The target is a bacterial four-helix bundle protein, or possibly one domain of it.

Target sequence: MTELELKERFKKFSIRIIKMVDSMPDTISGRAIGSQVVRSGTSPAANYRAACLGKSEKDFLNKLKMVEEELDETSHWLEVIMETGMLPENRVKPLYTECLELLKIIISSIVSTRKHLDCIK

Starting minibinder sequence: MSALFRRFRREFLEDLALIAILAAHLRRNPGSDSARRATRYLVRTARHAVLNTIEFVRDYREEQRQQ

Predicted starting complex, target first:
Amino acid sequence: MTELELKERFKKFSIRIIKMVDSMPDTISGRAIGSQVVRSGTSPAANYRAACLGKSEKDFLNKLKMVEEELDETSHWLEVIMETGMLPENRVKPLYTECLELLKIIISSIVSTRKHLDCIK
Amino acid sequence: MSALFRRFRREFLEDLALIAILAAHLRRNPGSDSARRATRYLVRTARHAVLNTIEFVRDYREEQRQQ
């Protein structure tokens, strides 16, 4: 998977998160969780783009770690959304699956970047 | 003043709702990786509530000084 393809995949994921949040209940808890997941779910696209523009491999690794943390947080909120029943599980589960797939890709990128950095030290 | 207080009240109630949800999650899923994450978000939410309160008090005092 190229960096361009992954950038597009993160952009599409961000749009799906936004659409999900727009359909969440207009309650105190729905607004509270929606605010958290819209931030954590849309930041990976921006931070991955920034990682690709970075000047060093160390900066790239640091930004990938930020993406990993944001995807992990997003997966947590998606679990909570399904657990509370705020949205139907069939609405949320495909997005949750994509979140976990993106997380695996980012973890793989972190491992290979760390190995490369260790080789040149 | 009214807008400042309404924004603070809304954000504070949202923080309390998050804390309640995360606490319920911890009770249902003790000792799991999910419980560790929920604890982290609880601490973050509590910190936000404290900082938000400090910011509100500061902004309220600034507004009074201008009157």

All structures and binding effects described here were predicted by computation, and none is an experimental observation.

The first variant combined E14→D and L22→M in the binder's first helix, and it ranked lower than the starting design. E14 had formed a salt bridge with target R31 and rested against target A32, while L22 had packed against target W77. The variant had no reliable binding pose. Aspartate may be too short for the salt bridge, or flexible methionine may fit the tryptophan less well, but the two effects could not be separated.

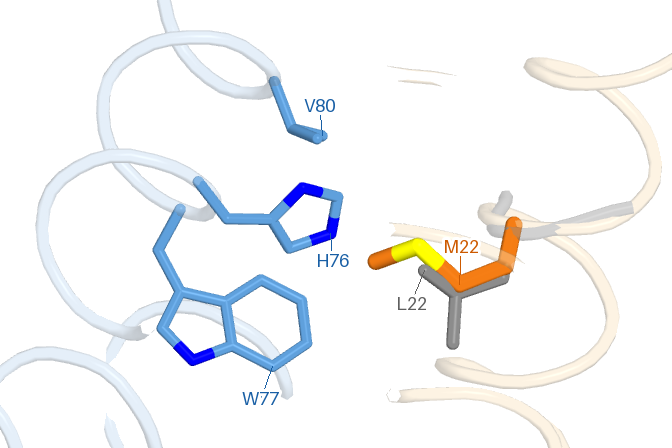
L22→M is shown with target H76, W77 and V80, with the old side chain in gray, the new one in orange and target residues in blue. Here and below, any dashes link polar atoms that lie close in one sampled model; some don't hold up in repeat predictions, and the text doesn't count them.

L13→M, also in the first helix, was predicted to be tolerated, with essentially no change in rank. Leucine had lain against target I28, whereas methionine only grazed it, suggesting that snug packing here was not essential. The starting design remained the best so far.

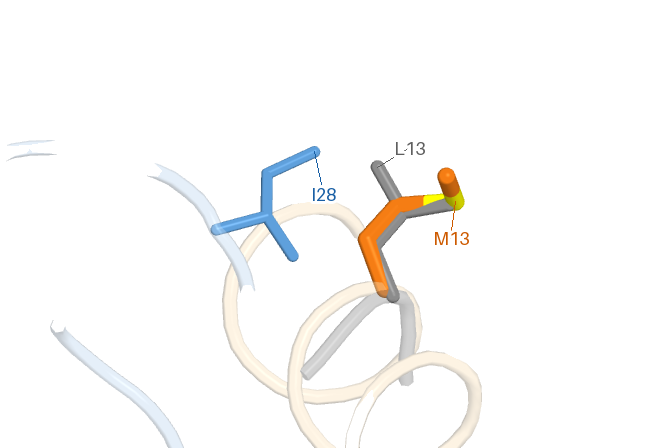
L13→M is shown beside target I28.

Reversing a binder charge with E14→K gave a predicted loss. No dependable pose emerged, but the chemistry offers a likely reason: glutamate had paired with target R31, and lysine would put a positive charge beside that arginine.

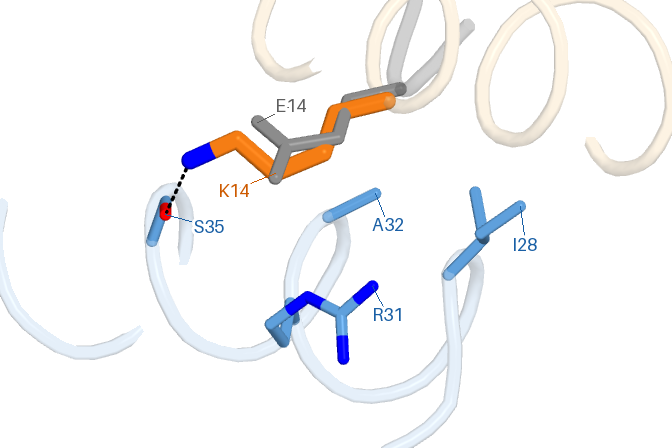
E14→K is shown with target I28, R31, A32 and S35.

With F5→L, near the start of the binder's first helix, the ranking stayed about level. Neither side chain made steady contact with the target, and the substitution was not kept.

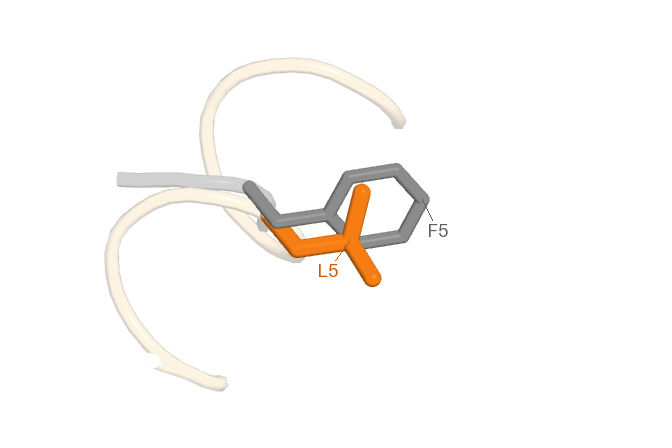
F5→L is shown with no target residue near enough to draw.

The next variant paired N29→H, in the binder's loop, with R37→K, in its second helix, and the modelled interaction got stronger. Position 29 only brushed target E83 before and after. R37 had made salt bridges to target D72 and E79, hydrogen bonds to S75 and the D72 backbone, and a packing contact with H76. Lysine kept just the D72 salt bridge and packed against that residue. Binder A17 and I21 also lost their respective contacts with target I28 and S29.

These sparser contacts did not explain the gain, and neither substitution could be credited alone. Both were carried forward in what became the best design so far.

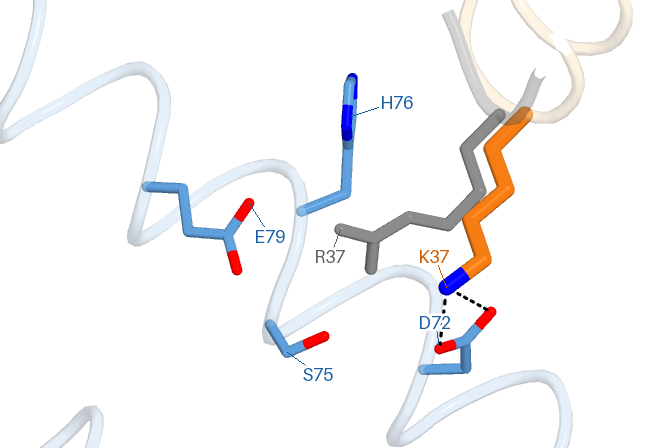
R37→K is shown with target D72, S75, H76 and E79.

Together, the binder substitutions L13→N and L18→H ranked far lower than that design. L13 had touched target I28, and L18 had nestled among target A32, I33, Q36 and W77. The variant could not be placed on the target with confidence. Making both residues polar plausibly spoiled a largely hydrophobic contact surface, though the share due to each was unknown.

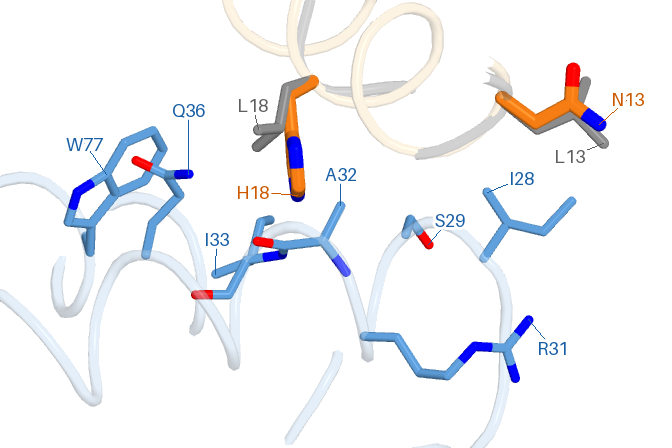
L18→H and L13→N are laid onto the earlier design's pose, with target I28, S29, R31, A32, I33, Q36 and W77.

L13→S with E14→W was predicted to be severely damaging and gave no trustworthy pose. Small, polar serine could offer little of leucine's packing against target I28, while bulky tryptophan could not reproduce the salt bridge to target R31. Either change, or both, may have been responsible.

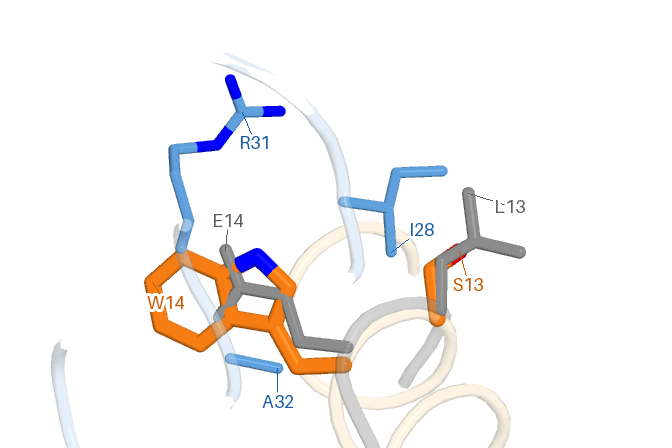
E14→W and L13→S are shown with target I28, R31 and A32.

In the binder's second helix, R40→E brought a large predicted loss. R40 had formed a salt bridge with target D72 in the starting design, but had no steady contact in the best design so far. The variant's pose was uncertain. Since charges act at a distance, swapping positive for negative near the acidic D72 could still have been costly.

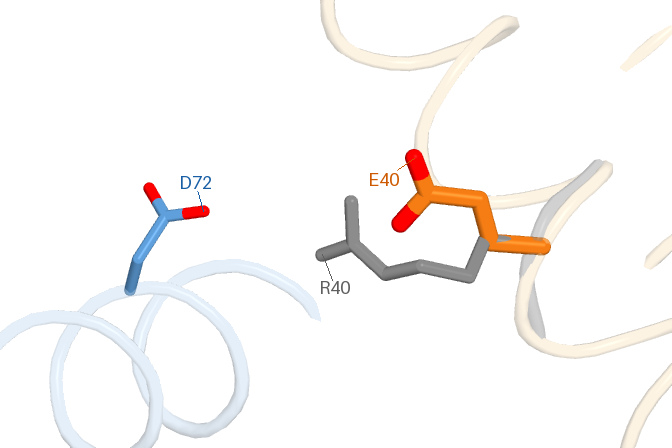
R40→E is shown near target D72.

The binder loop substitution S32→T ranked higher. Neither serine nor threonine touched the target consistently, although binder I21 regained its packing against target S29. Threonine's extra methyl group may have shifted the loop and adjoining helices, but the contacts did not establish a cause. T32 joined H29 and K37 in the best design so far.

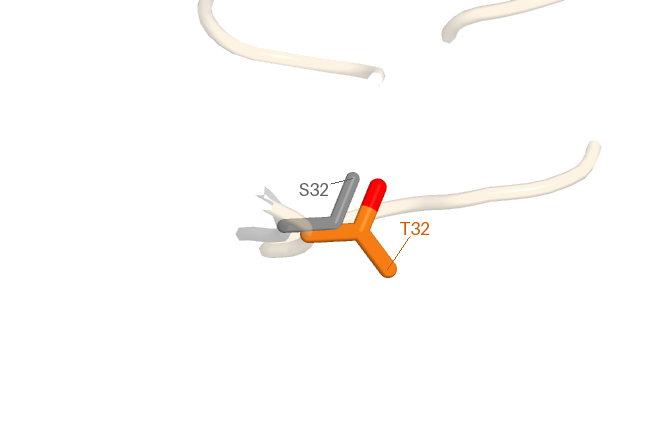
S32→T is shown with no target residue within drawing range.

P30→S, in the same loop, left the modelled interaction about as strong as before. Neither residue had a lasting target contact, and binder I21 slipped away from target S29 again. That this cost nothing evident cautions against crediting the same contact for the previous gain. Proline was retained.

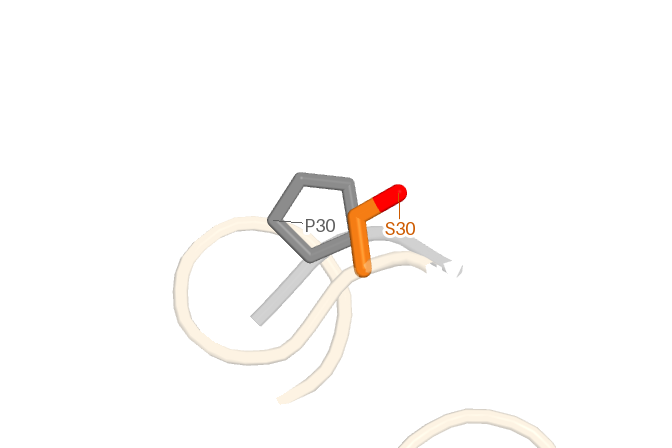
P30→S is shown without target residues, as none lies close by.

When binder L22→Y was tried, the modelled interaction got much weaker. Leucine had packed against target W77, and with tyrosine no convincing pose was found. The larger, rigid ring and its hydroxyl probably fitted poorly in a space suited to leucine.

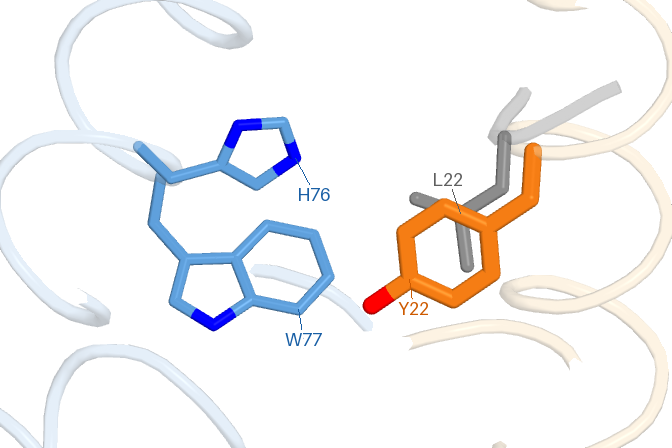
L22→Y is shown with target H76 and W77.

R28→Q, at the end of the binder's first helix, produced a predicted loss. Arginine had both leaned on target E83 and formed a salt bridge with it, whereas glutamine scarcely reached it. Being shorter and neutral, glutamine apparently could not replace that pairing.

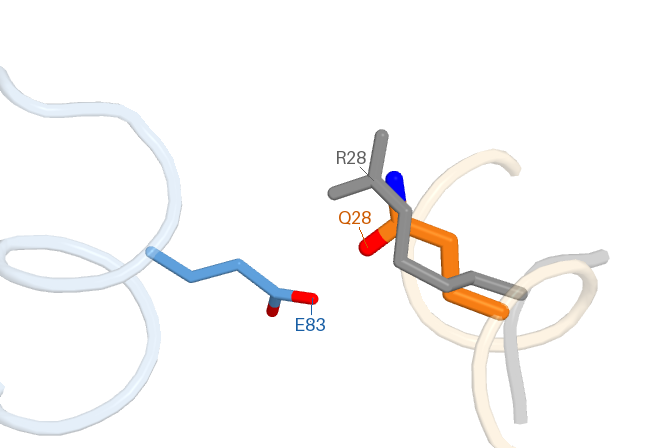
R28→Q is shown beside target E83.

A variant carrying L13→I in the binder's first helix and R44→H in its second ranked much lower. L13 had packed against target I28. R44 had made a hydrogen bond to target Q36 and a salt bridge with target E73, despite lying near the positive target R39. No reliable pose remained. Histidine, shorter and mostly uncharged, would struggle to maintain both links, although a contribution from isoleucine could not be excluded.

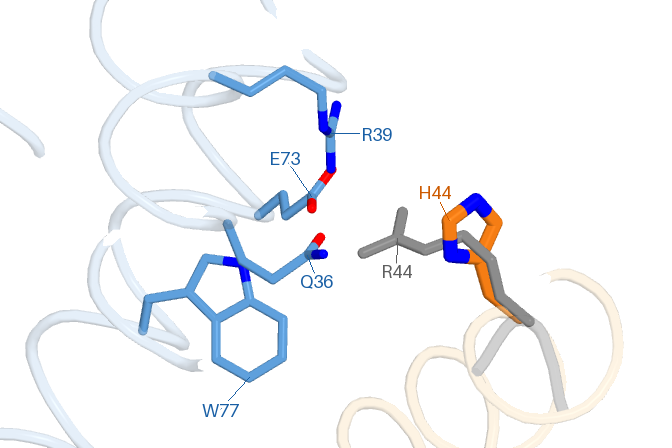
R44→H is shown with target Q36, R39, E73 and W77.

On its own, binder R40→N was predicted to be highly damaging. Arginine made only glancing contact with target D72 at this stage, and the variant's placement was unresolved. Because neutral asparagine fared badly, as glutamate had, repulsion alone could not account for both results. The arginine itself seemed to matter, perhaps through its positive charge near the target's acidic residues.

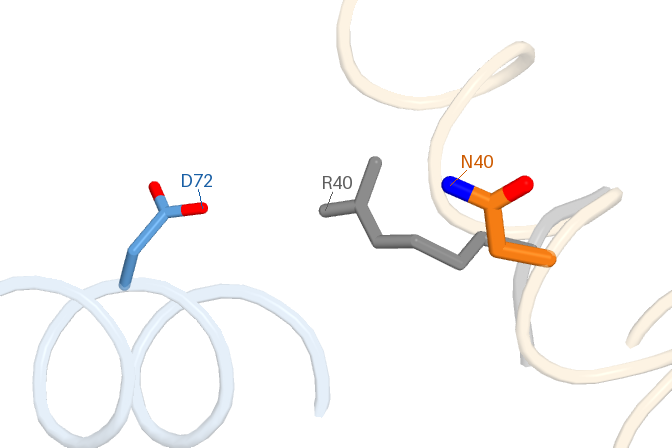
R40→N is shown near target D72.

A38→S, in the binder's second helix, gave a large predicted gain. Alanine had hardly met target H76, but serine formed a hydrogen bond with it. Binder K37 also packed against H76, and binder H25 against target V80. The hydroxyl likely supplied a polar partner for the histidine while adding little bulk. S38 was carried into the best design so far.

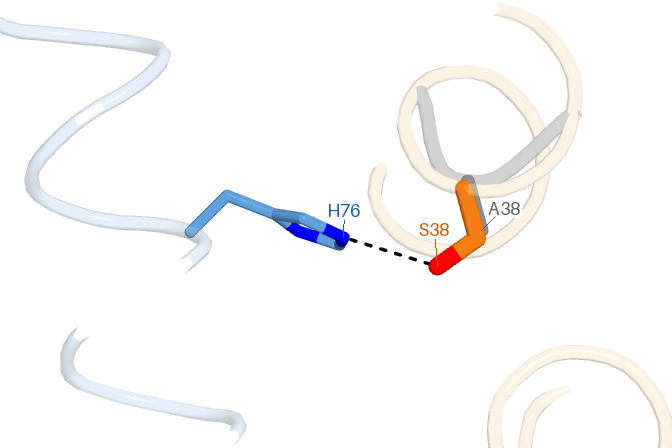
A38→S is shown beside target H76.

With binder R44→I, the ranking fell sharply. Arginine's hydrogen bond to target Q36 and salt bridge with target E73 disappeared, and isoleucine found no steady contact. Elsewhere, binder L18 gained packing against target A32 and binder S34 formed a hydrogen bond with target E79, while binder L13 lost touch with target I28. The new contacts evidently did not compensate. Like the histidine variant, this suggested that position 44 needed arginine's reach and charge.

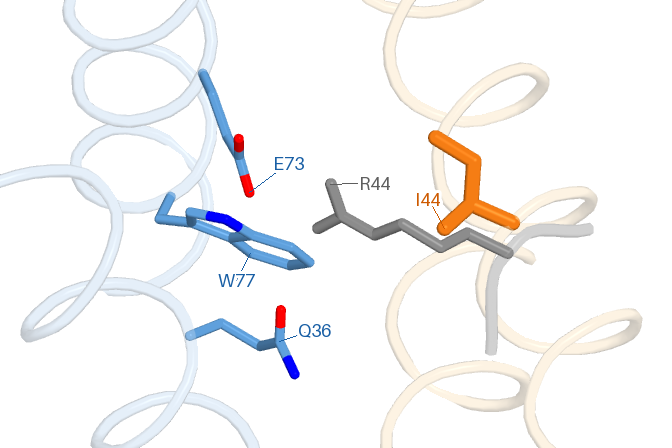
R44→I is shown with target Q36, E73 and W77.

The best design overall carried N29→H, S32→T, R37→K and A38→S. It ranked far higher than the starting design, and its interface was predicted with confidence.

Final binder sequence: MSALFRRFRREFLEDLALIAILAAHLRRHPGTDSARKSTRYLVRTARHAVLNTIEFVRDYREEQRQQ

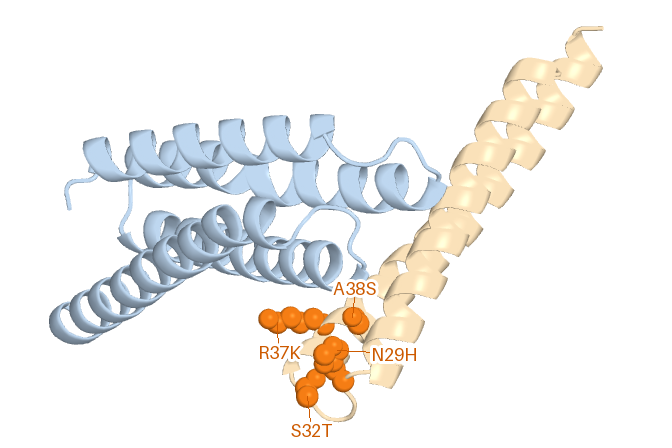
The whole final complex is shown with the target in pale blue, the binder in pale orange and side chains that differ from the start as orange spheres.

For this target, the predictions favor a hydrophobic center flanked by well-matched charges. Binder L18, L22 and Y41 packed against target W77, while binder L13, A17 and I21 covered target I28, S29 and I33. Leucine was preferred over tyrosine at binder position 22. Position 13 accepted methionine, whereas polar residues at 13 and 18 appeared only in poorly ranked double substitutions.

Around that center, the predictions favor glutamate at binder 14 for target R31, and positive side chains facing the target's acids: R28 for E83, K37 and R40 near D72, and R44 for E73 and the neighboring Q36. The clearest improvement came from a small hydrogen-bonding residue, serine, at binder 38 opposite target H76. In the final model, binder H25 and H29 also formed hydrogen bonds with target E83, and T32 helped without touching the target. The changes the predictions disfavor are a bulky ring at binder 22, a positive charge at 14, and loss of the arginine at 28, 40 or 44, even where its direct contact looks slight.